# Mutational analysis of a minibinder against a luciferase-like domain

The binder covers an exposed β-strand, its flanking loops and two nearby helices on a luciferase-like domain-containing protein from unclassified Candidatus Rokubacteria. All structures and binding effects described here are calculated, and none is measured.

Target sequence: MHVHPFNSPKYLREYVQPAVNDGLRASGRKREDLTYVTSTFVVVGDTEQELAQNRQAVKQQIAFYASTRTYEPVLAAHGWQDLTPALHRKSIEGDWTGMANVITDEMVDTFAVTGTYETIGRKIQERYGGLLDRTSLYQPYQPGLDDPRLPRLIKEFNG

Starting binder: QVFFFPNLSPEEYAEMEEKAERELKYFREELGVSEEDVEFYLAPNPDGPGEPVVVFFFILNFNR

Predicted starting complex, target first:
């Protein structure tokens, strides 16, 4: 099962797991028959400048997902569902900067994991390792163009 | 694990898949990253009329 990157531990525990458990019961399948896979927003960097730039990019990513009704339940798990209509209005107006500015640092810390290339794998595991079997880092990589620290992180973490 | 573009011929899709397989081999042999720890997608070229690009996402495994 592959899930979009807009989630949190609270959303997974309170919304996703109950729905999956109900489906397992109705179908007669067992938890061990499933592999839980999702994507995770990350703010990764080894310098303050990298972290600041990537944090801003993640705010834009979160705002995009949160602006649609499909993802409103993720906000609702944290009591922030009123943001969806406000963000949607800004998207119609083309106010992309205003959309990102609605996303607080608390929201980034809730929906994304922040760390260095050395620490980010462990931080993601601490937050999600009891909830998921695998997660993809929501950071696209193009060979030859993007930073090789990302594949090195994967090699070191997965072994 | 690839997105479909209706404007690509079967030959063009095969070329993009071969390109992706070469990069997966590079990840495994040169960087030590297993092919199961990488997924890829074809995405629209950000410059518009150009060829689609292959984009990779890396996966963390918690149950090794």
């Amino acid at each position: 099962m592959h899930v979009h990157p807009f989630n949190s531990p609270k959303y997974l525990r309170e919304y996703v797991q109950p729905a999956v458990n109900d489906g397992l019961r109705a179908s007669g399948r067992k938890r061990e028959d499933l592999t839980y896979v999702t994507s995770t927003f990350v703010v990764v960097g080894d310098t303050e400048q990298e972290l600041a730039q990537n944090r801003q990019a993640v705010k834009q990513q979160i705002a995009f997902y949160a602006s649609t009704r499909t993802y409103e339940p993720v906000l609702a798990a944290h009591g922030w569902q009123d943001l969806t209509p406000a963000l949607h209005r800004k998207s119609i107006e083309g106010d992309w900067t205003g959309m990102a500015n609605v996303i607080t640092d608390e929201m980034v810390d809730t929906f994304a994991v922040t760390g260095t290339y050395e620490t980010i794998g462990r931080k993601i595991q601490e937050r999600y390792g009891g909830l998921l079997d695998r997660t993809s880092l929501y950071q696209p990589y193009q060979p030859g163009l993007d930073d090789p620290r990302l594949p090195r992180l994967i090699k070191e973490f997965n072994g | 694990q690839v997105f479909f573009f209706p404007n690509l011929s079967p030959e063009e899709y095969a070329e993009m898949e071969e390109k992706a397989e070469r990069e997966l081999k590079y990840f495994r042999e040169e960087l030590g990253v297993s092919e199961e720890d990488v997924e890829f997608y074809l995405a629209p070229n950000p410059d518009g009329p150009g060829e689609p690009v292959v984009v990779f996402f890396f996966i963390l495994n918690f149950n090794r």

The second strand of the 64-residue binder pairs with target strand R134–L137, while its helix lies near target Y141, P143 and P151. Residues numbered above 64 belong to the target, and lower numbers belong to the binder unless marked otherwise. Each step mutates the parent, meaning the best design so far.

## The helix face and the strand's end

Step 1, F27T/D37Q, is predicted to weaken binding sharply. In the parent, helix residue F27 rests against Y141 and P143, and loop residue D37 hydrogen-bonds to N158. The mutant yields no reliable model of the complex, so the loss cannot be traced to either position. The starting design remains the parent.

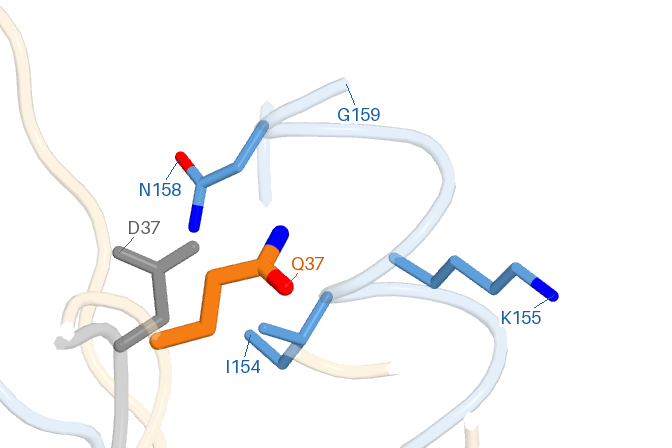
D37Q near target I154, K155, N158 and G159, with the old side chain in gray, the new one in orange and target residues in blue. Each close-up shows one of several predicted models, with close polar atoms joined by dashes; only those that persist from model to model count as bonds in the text.

In step 2, F27Q/F62I leaves predicted affinity essentially unchanged. Q27 only grazes Y141 and P151. Just beyond the second strand, I62 touches less of the target than the phenylalanine did, but keeps I124, Q125, Y128, T135 and the backbone bond to D133. New contacts, including a D37–R134 salt bridge, may offset the losses. Neither mutation is kept.

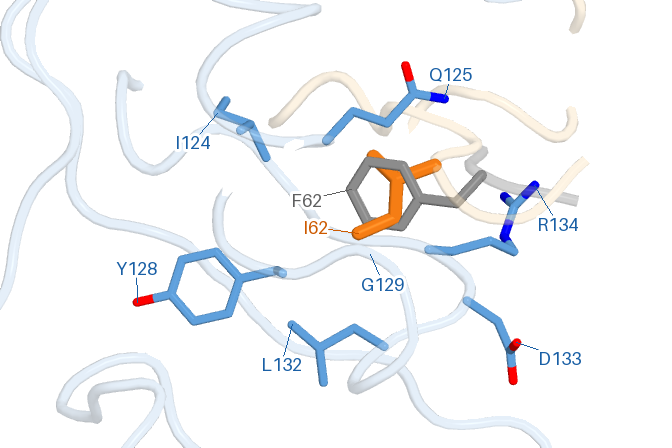
F62I among target I124, Q125, Y128, G129 and L132–R134.

Predicted affinity increases with L60M in step 3. This strand residue keeps its backbone bond to T135 and its contacts with I124, L137 and F157, while exchanging I154 for G121. The longer, unbranched methionine plausibly fits deeper into this hydrophobic pocket. The mutant becomes the parent.

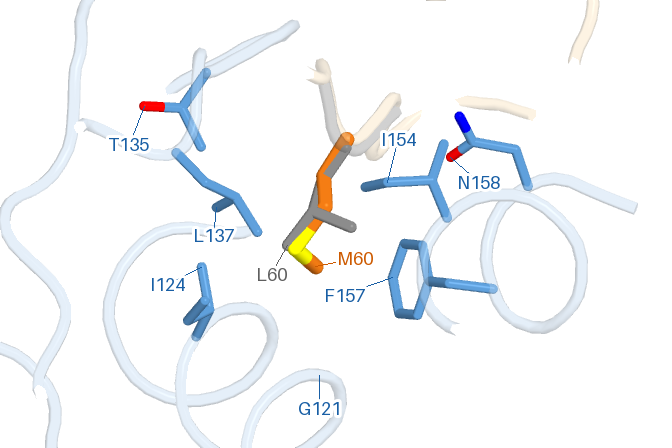
L60M with target G121, I124, T135, L137, I154, F157 and N158.

Step 4, E23R in the helix, has no appreciable effect on predicted binding. Like the glutamate, the arginine touches P143, and it adds a hydrogen bond to that residue's backbone and a salt bridge to D146. These may be too exposed to water to contribute much. E23 stays.

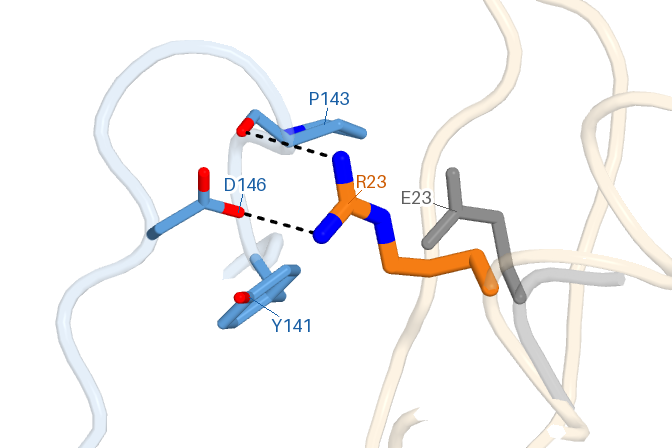
E23R beside target Y141, P143 and D146.

With L31E, step 5 gives a poorer predicted binder. The helix leucine lies against P151. Glutamate keeps that contact and hydrogen-bonds to Y141 and the G144 backbone, but the E36–R134 and I59–S136 contacts disappear. The cost of stripping water from a carboxylate beside a nonpolar proline probably outweighs the new bonds, and L31 is retained.

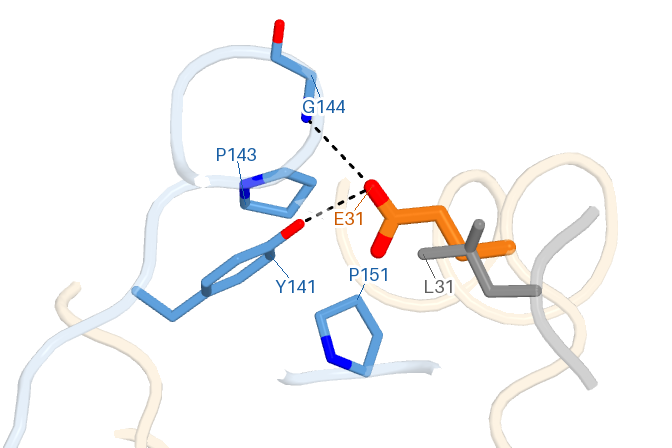
L31E with target Y141, P143, G144 and P151.

## The paired strand and its surroundings

Predicted affinity is far lower for F56V/F57S/F58T/F62L in step 6, and the mutant is dropped. In the parent, F56 contacts P143, F57 covers Y138–P140, F58 sits among Y141, L150, P151 and I154, and F62 spans the region around Y128. No dependable bound structure emerges with the smaller side chains. Lost aromatic surface is a likely cause, although individual effects cannot be separated.

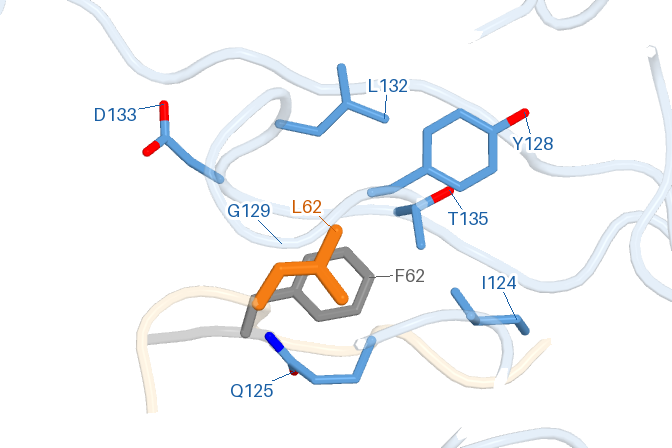
F62L near target I124, Q125, Y128, G129, L132, D133 and T135.

V54I, in step 7, makes no real difference to predicted affinity. Both side chains only brush Q142 from the second strand, so the extra methylene apparently has little to engage. The parent is unchanged.

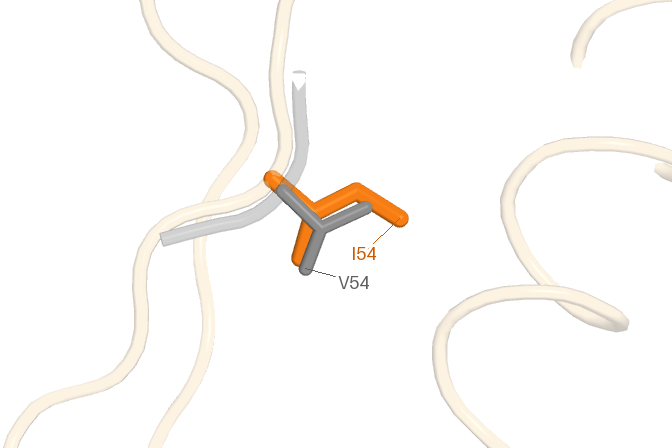
V54I, with no target residue near enough to be shown.

Step 8, E39K/N61D, is predicted to strengthen binding. On the first strand, K39 gives up the glutamate's hydrogen bond to S136 and makes no stable contact. On the second, D61 loses the asparagine's hydrogen bond to R134 but stays against that residue and keeps its backbone bond to N158. A negative charge beside R134 may help, but the contacts do not account for the gain, and neither mutation is tested alone. Both are carried forward.

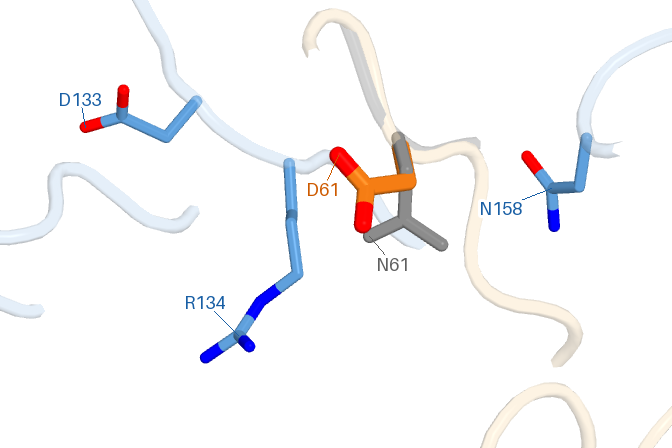
N61D next to target D133, R134 and N158.

In step 9, predicted affinity decreases with the helix mutations E23R/L31E. R23 replaces a marginal Y141 contact with a hydrogen bond to the L145 backbone. E31 stays on P151 and forms a salt bridge to R152, but loses P148, while the strand loses its F56–Y141, F57–Y138 and M60–G121 side-chain contacts. Steps 4 and 5 point to L31E as the likelier cause. The pair is discarded.

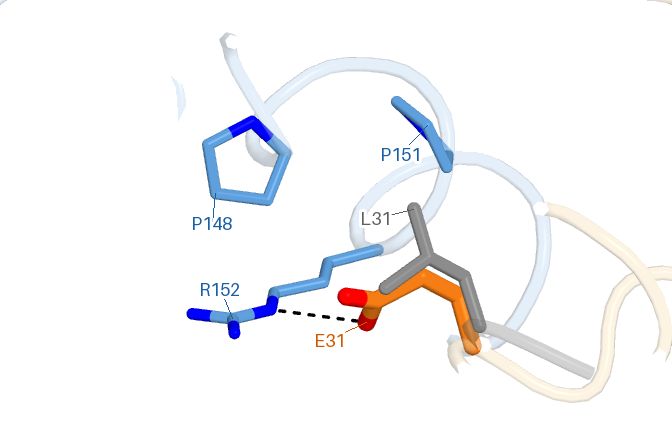
L31E facing target P148, P151 and R152.

F56Q makes step 10 a much poorer predicted binder. The glutamine still touches Y141 from the second strand, and some contacts are even added elsewhere, so the contact pattern does not explain the drop. A polar amide may substitute badly for a phenyl ring against the tyrosine, or may support the binder's own fold less well. F56 stays.

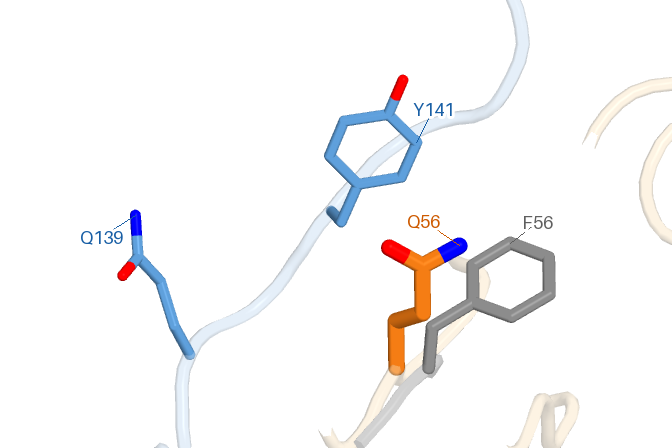
F56Q beside target Q139 and Y141.

## The binder's central loop and the target's Y138–D146 loop

Predicted affinity holds level in step 11, A43E/D47R. Position 43 lies on the first strand and position 47 in the following loop. Neither makes lasting contact with the target before or after mutation, which fits the lack of effect. The pair is not adopted.

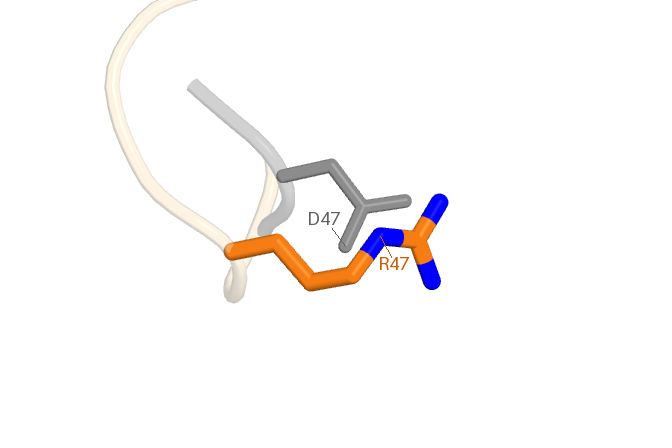
D47R, with no target residue within drawing range.

Step 12 introduces K19I/A43E/D47R/F57W, and predicted affinity is higher. Helix residue I19 reaches P143, whereas the lysine made no stable contact. The larger ring of W57 extends from Y138 to Q139, P140 and target H2. E43 remains free, but R47 now hydrogen-bonds to Q142, touches L145 and forms a salt bridge to D146. E23 also gains a hydrogen bond to Y141.

Since A43E/D47R alone is neutral, the gain presumably requires K19I, F57W or both, which may in turn help R47 engage. All four mutations enter the parent.

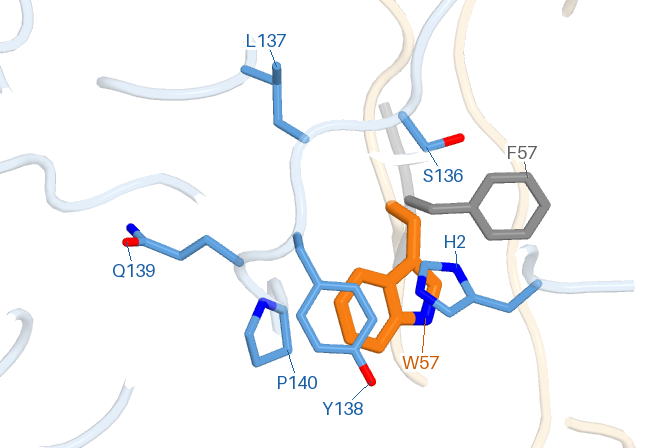
F57W with target H2 and S136–P140.

E23R/W57F, in step 13, is predicted to weaken binding. R23 trades the Y141 hydrogen bond and the P143 contact for a salt bridge to D146. F57 keeps Y138 and picks up S136, but no longer reaches Q139, P140 or target H2. E23R is neutral in step 4, which suggests that the tryptophan matters, although E23 has more to lose in this parent. Neither mutation is kept.

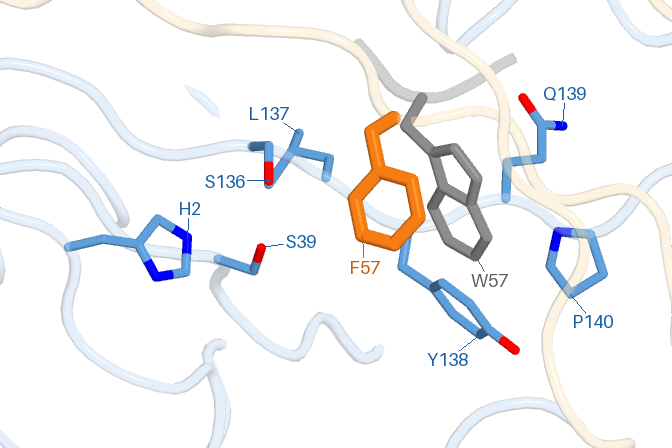
W57F with target H2, S39 and S136–P140.

## The hydrophobic pockets and the interface rim

In step 14, Y26V/E36K/F58L/M60K lowers predicted affinity greatly, and no credible complex is obtained. In the parent, helix residue Y26 skims Y141 and P148, and loop residue E36 bonds to R134 through its backbone. F58 and M60 occupy hydrophobic sites on the target. Shrinking the first and placing a charge in the second are plausible causes, but neither is isolated. The parent stands.

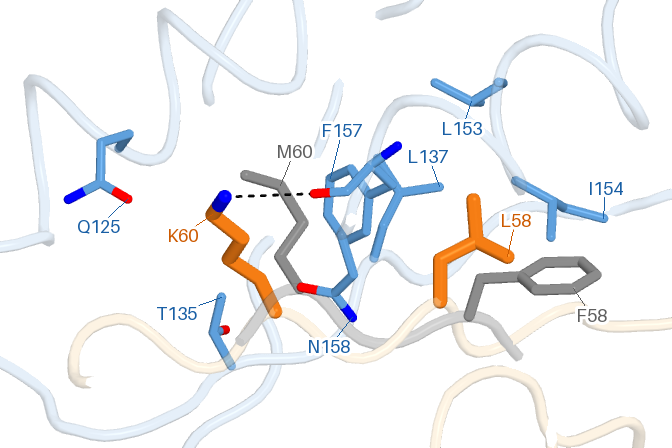
F58L and M60K near target Q125, T135, L137, L153, I154, F157 and N158.

Step 15, F27Y/R47E/W57Y/M60L, is a poorer predicted binder and is set aside. Y27 keeps P151 but loses Y141. E47 makes none of the arginine's contacts, as might be expected of a like charge near D146. Y57 touches only S136 and Y138, and L60 regains I154 at the expense of G121. The result agrees with steps 3 and 13, although the responsibility cannot be divided.

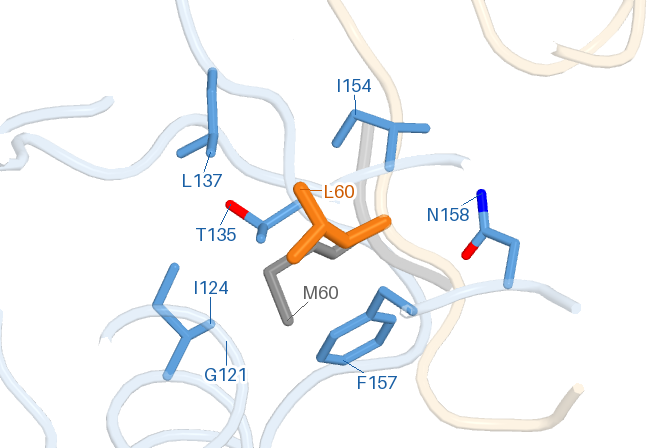
M60L with target G121, I124, T135, L137, I154, F157 and N158.

Predicted affinity decreases steeply in step 16, V33T/R47Y/M60I/F62L. Loop residue T33 hydrogen-bonds to the P151 backbone but loses K155, and Y47 abandons Q142, L145 and D146. I60 no longer reaches G121 or I124, while L62 loses contact with G129, R134, T135 and F157. Poorer filling of these adjoining pockets may contribute. None of the mutations is retained.

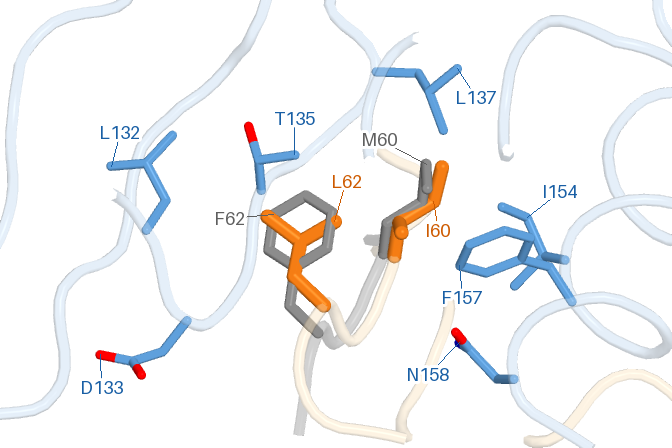
F62L and M60I near target L132, D133, T135, L137, I154, F157 and N158.

Step 17 applies L31E alone to the current parent, and predicted affinity is lower. The glutamate stays against P151 and forms a salt bridge to R152, but the E23–Y141 and G32–K155 hydrogen bonds are lost. As in step 5, added polar contacts apparently fail to replace a nonpolar side chain at the proline. L31 stays.

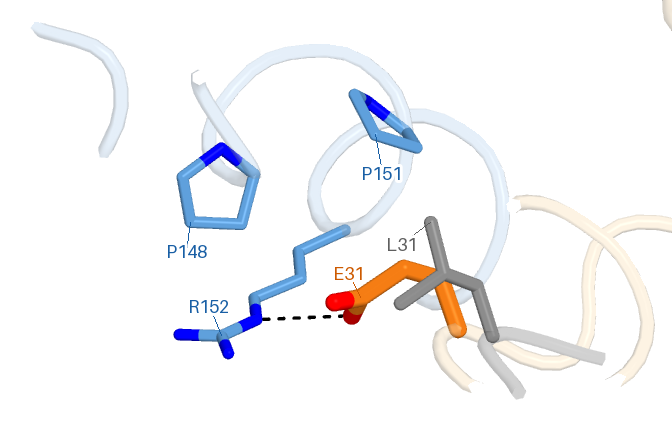
L31E alongside target P148, P151 and R152.

The loop mutations G32R/E36K/R47V/F62W of step 18 are predicted to weaken binding severely. R32 touches K155, a like charge, in place of the glycine's backbone hydrogen bond. K36 loses the bond to R134, another positive residue, and V47 has no stable target contact. W62 touches the same residues as F62, so the contacts offer no evidence against it. Charge repulsion and the loss of R47 are possible causes, and the parent is retained.

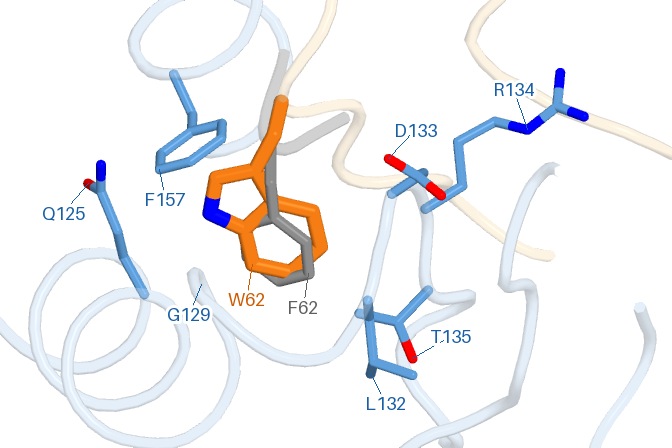
F62W with target Q125, G129, L132–T135 and F157.

## The resulting interface

The best design is that of step 12, which carries K19I/E39K/A43E/D47R/F57W/L60M/N61D. Its predicted affinity is far higher than that of the starting binder. The interface is modelled with confidence and includes a D61–R134 salt bridge.

Final binder: QVFFFPNLSPEEYAEMEEIAERELKYFREELGVSEEDVKFYLEPNPRGPGEPVVVFWFIMDFNR

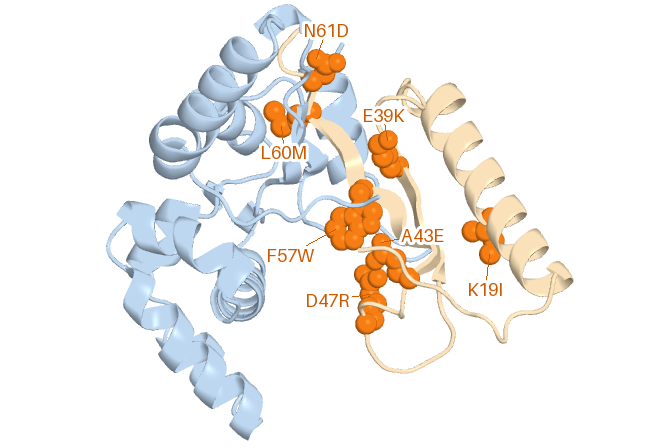
The whole final complex, with the target in pale blue, the binder in pale orange and side chains that differ from the start as orange spheres.

## What the target favors

The predictions favor a binder strand that pairs through its backbone with D133, T135, L137 and Y141 and carries large hydrophobic side chains. Single mutations support phenylalanine over glutamine at position 56, against Y141, and methionine over leucine at position 60, between G121, I124, L137 and F157. Combined mutations suggest tryptophan at 57 across Y138–P140 and phenylalanine at 58 beside L150 and I154. Position 62 suits phenylalanine, though isoleucine is tolerated alongside F27Q.

On the helix, the predictions favor leucine over glutamate at 31 against P151 and, less certainly, isoleucine at 19 against P143. Arginine at 47 near D146 and aspartate at 61 near R134 complement the target's charges, but each appears to help only in steps that include other mutations.

The changes to avoid are polar or charged replacements at 31 and 56, shrinking several of the strand's aromatics together, and possibly lysine at 36 or 60. Added hydrogen bonds and salt bridges at 23 and 31 bring no predicted gain, so this surface appears to reward nonpolar fit more reliably than extra polar contacts.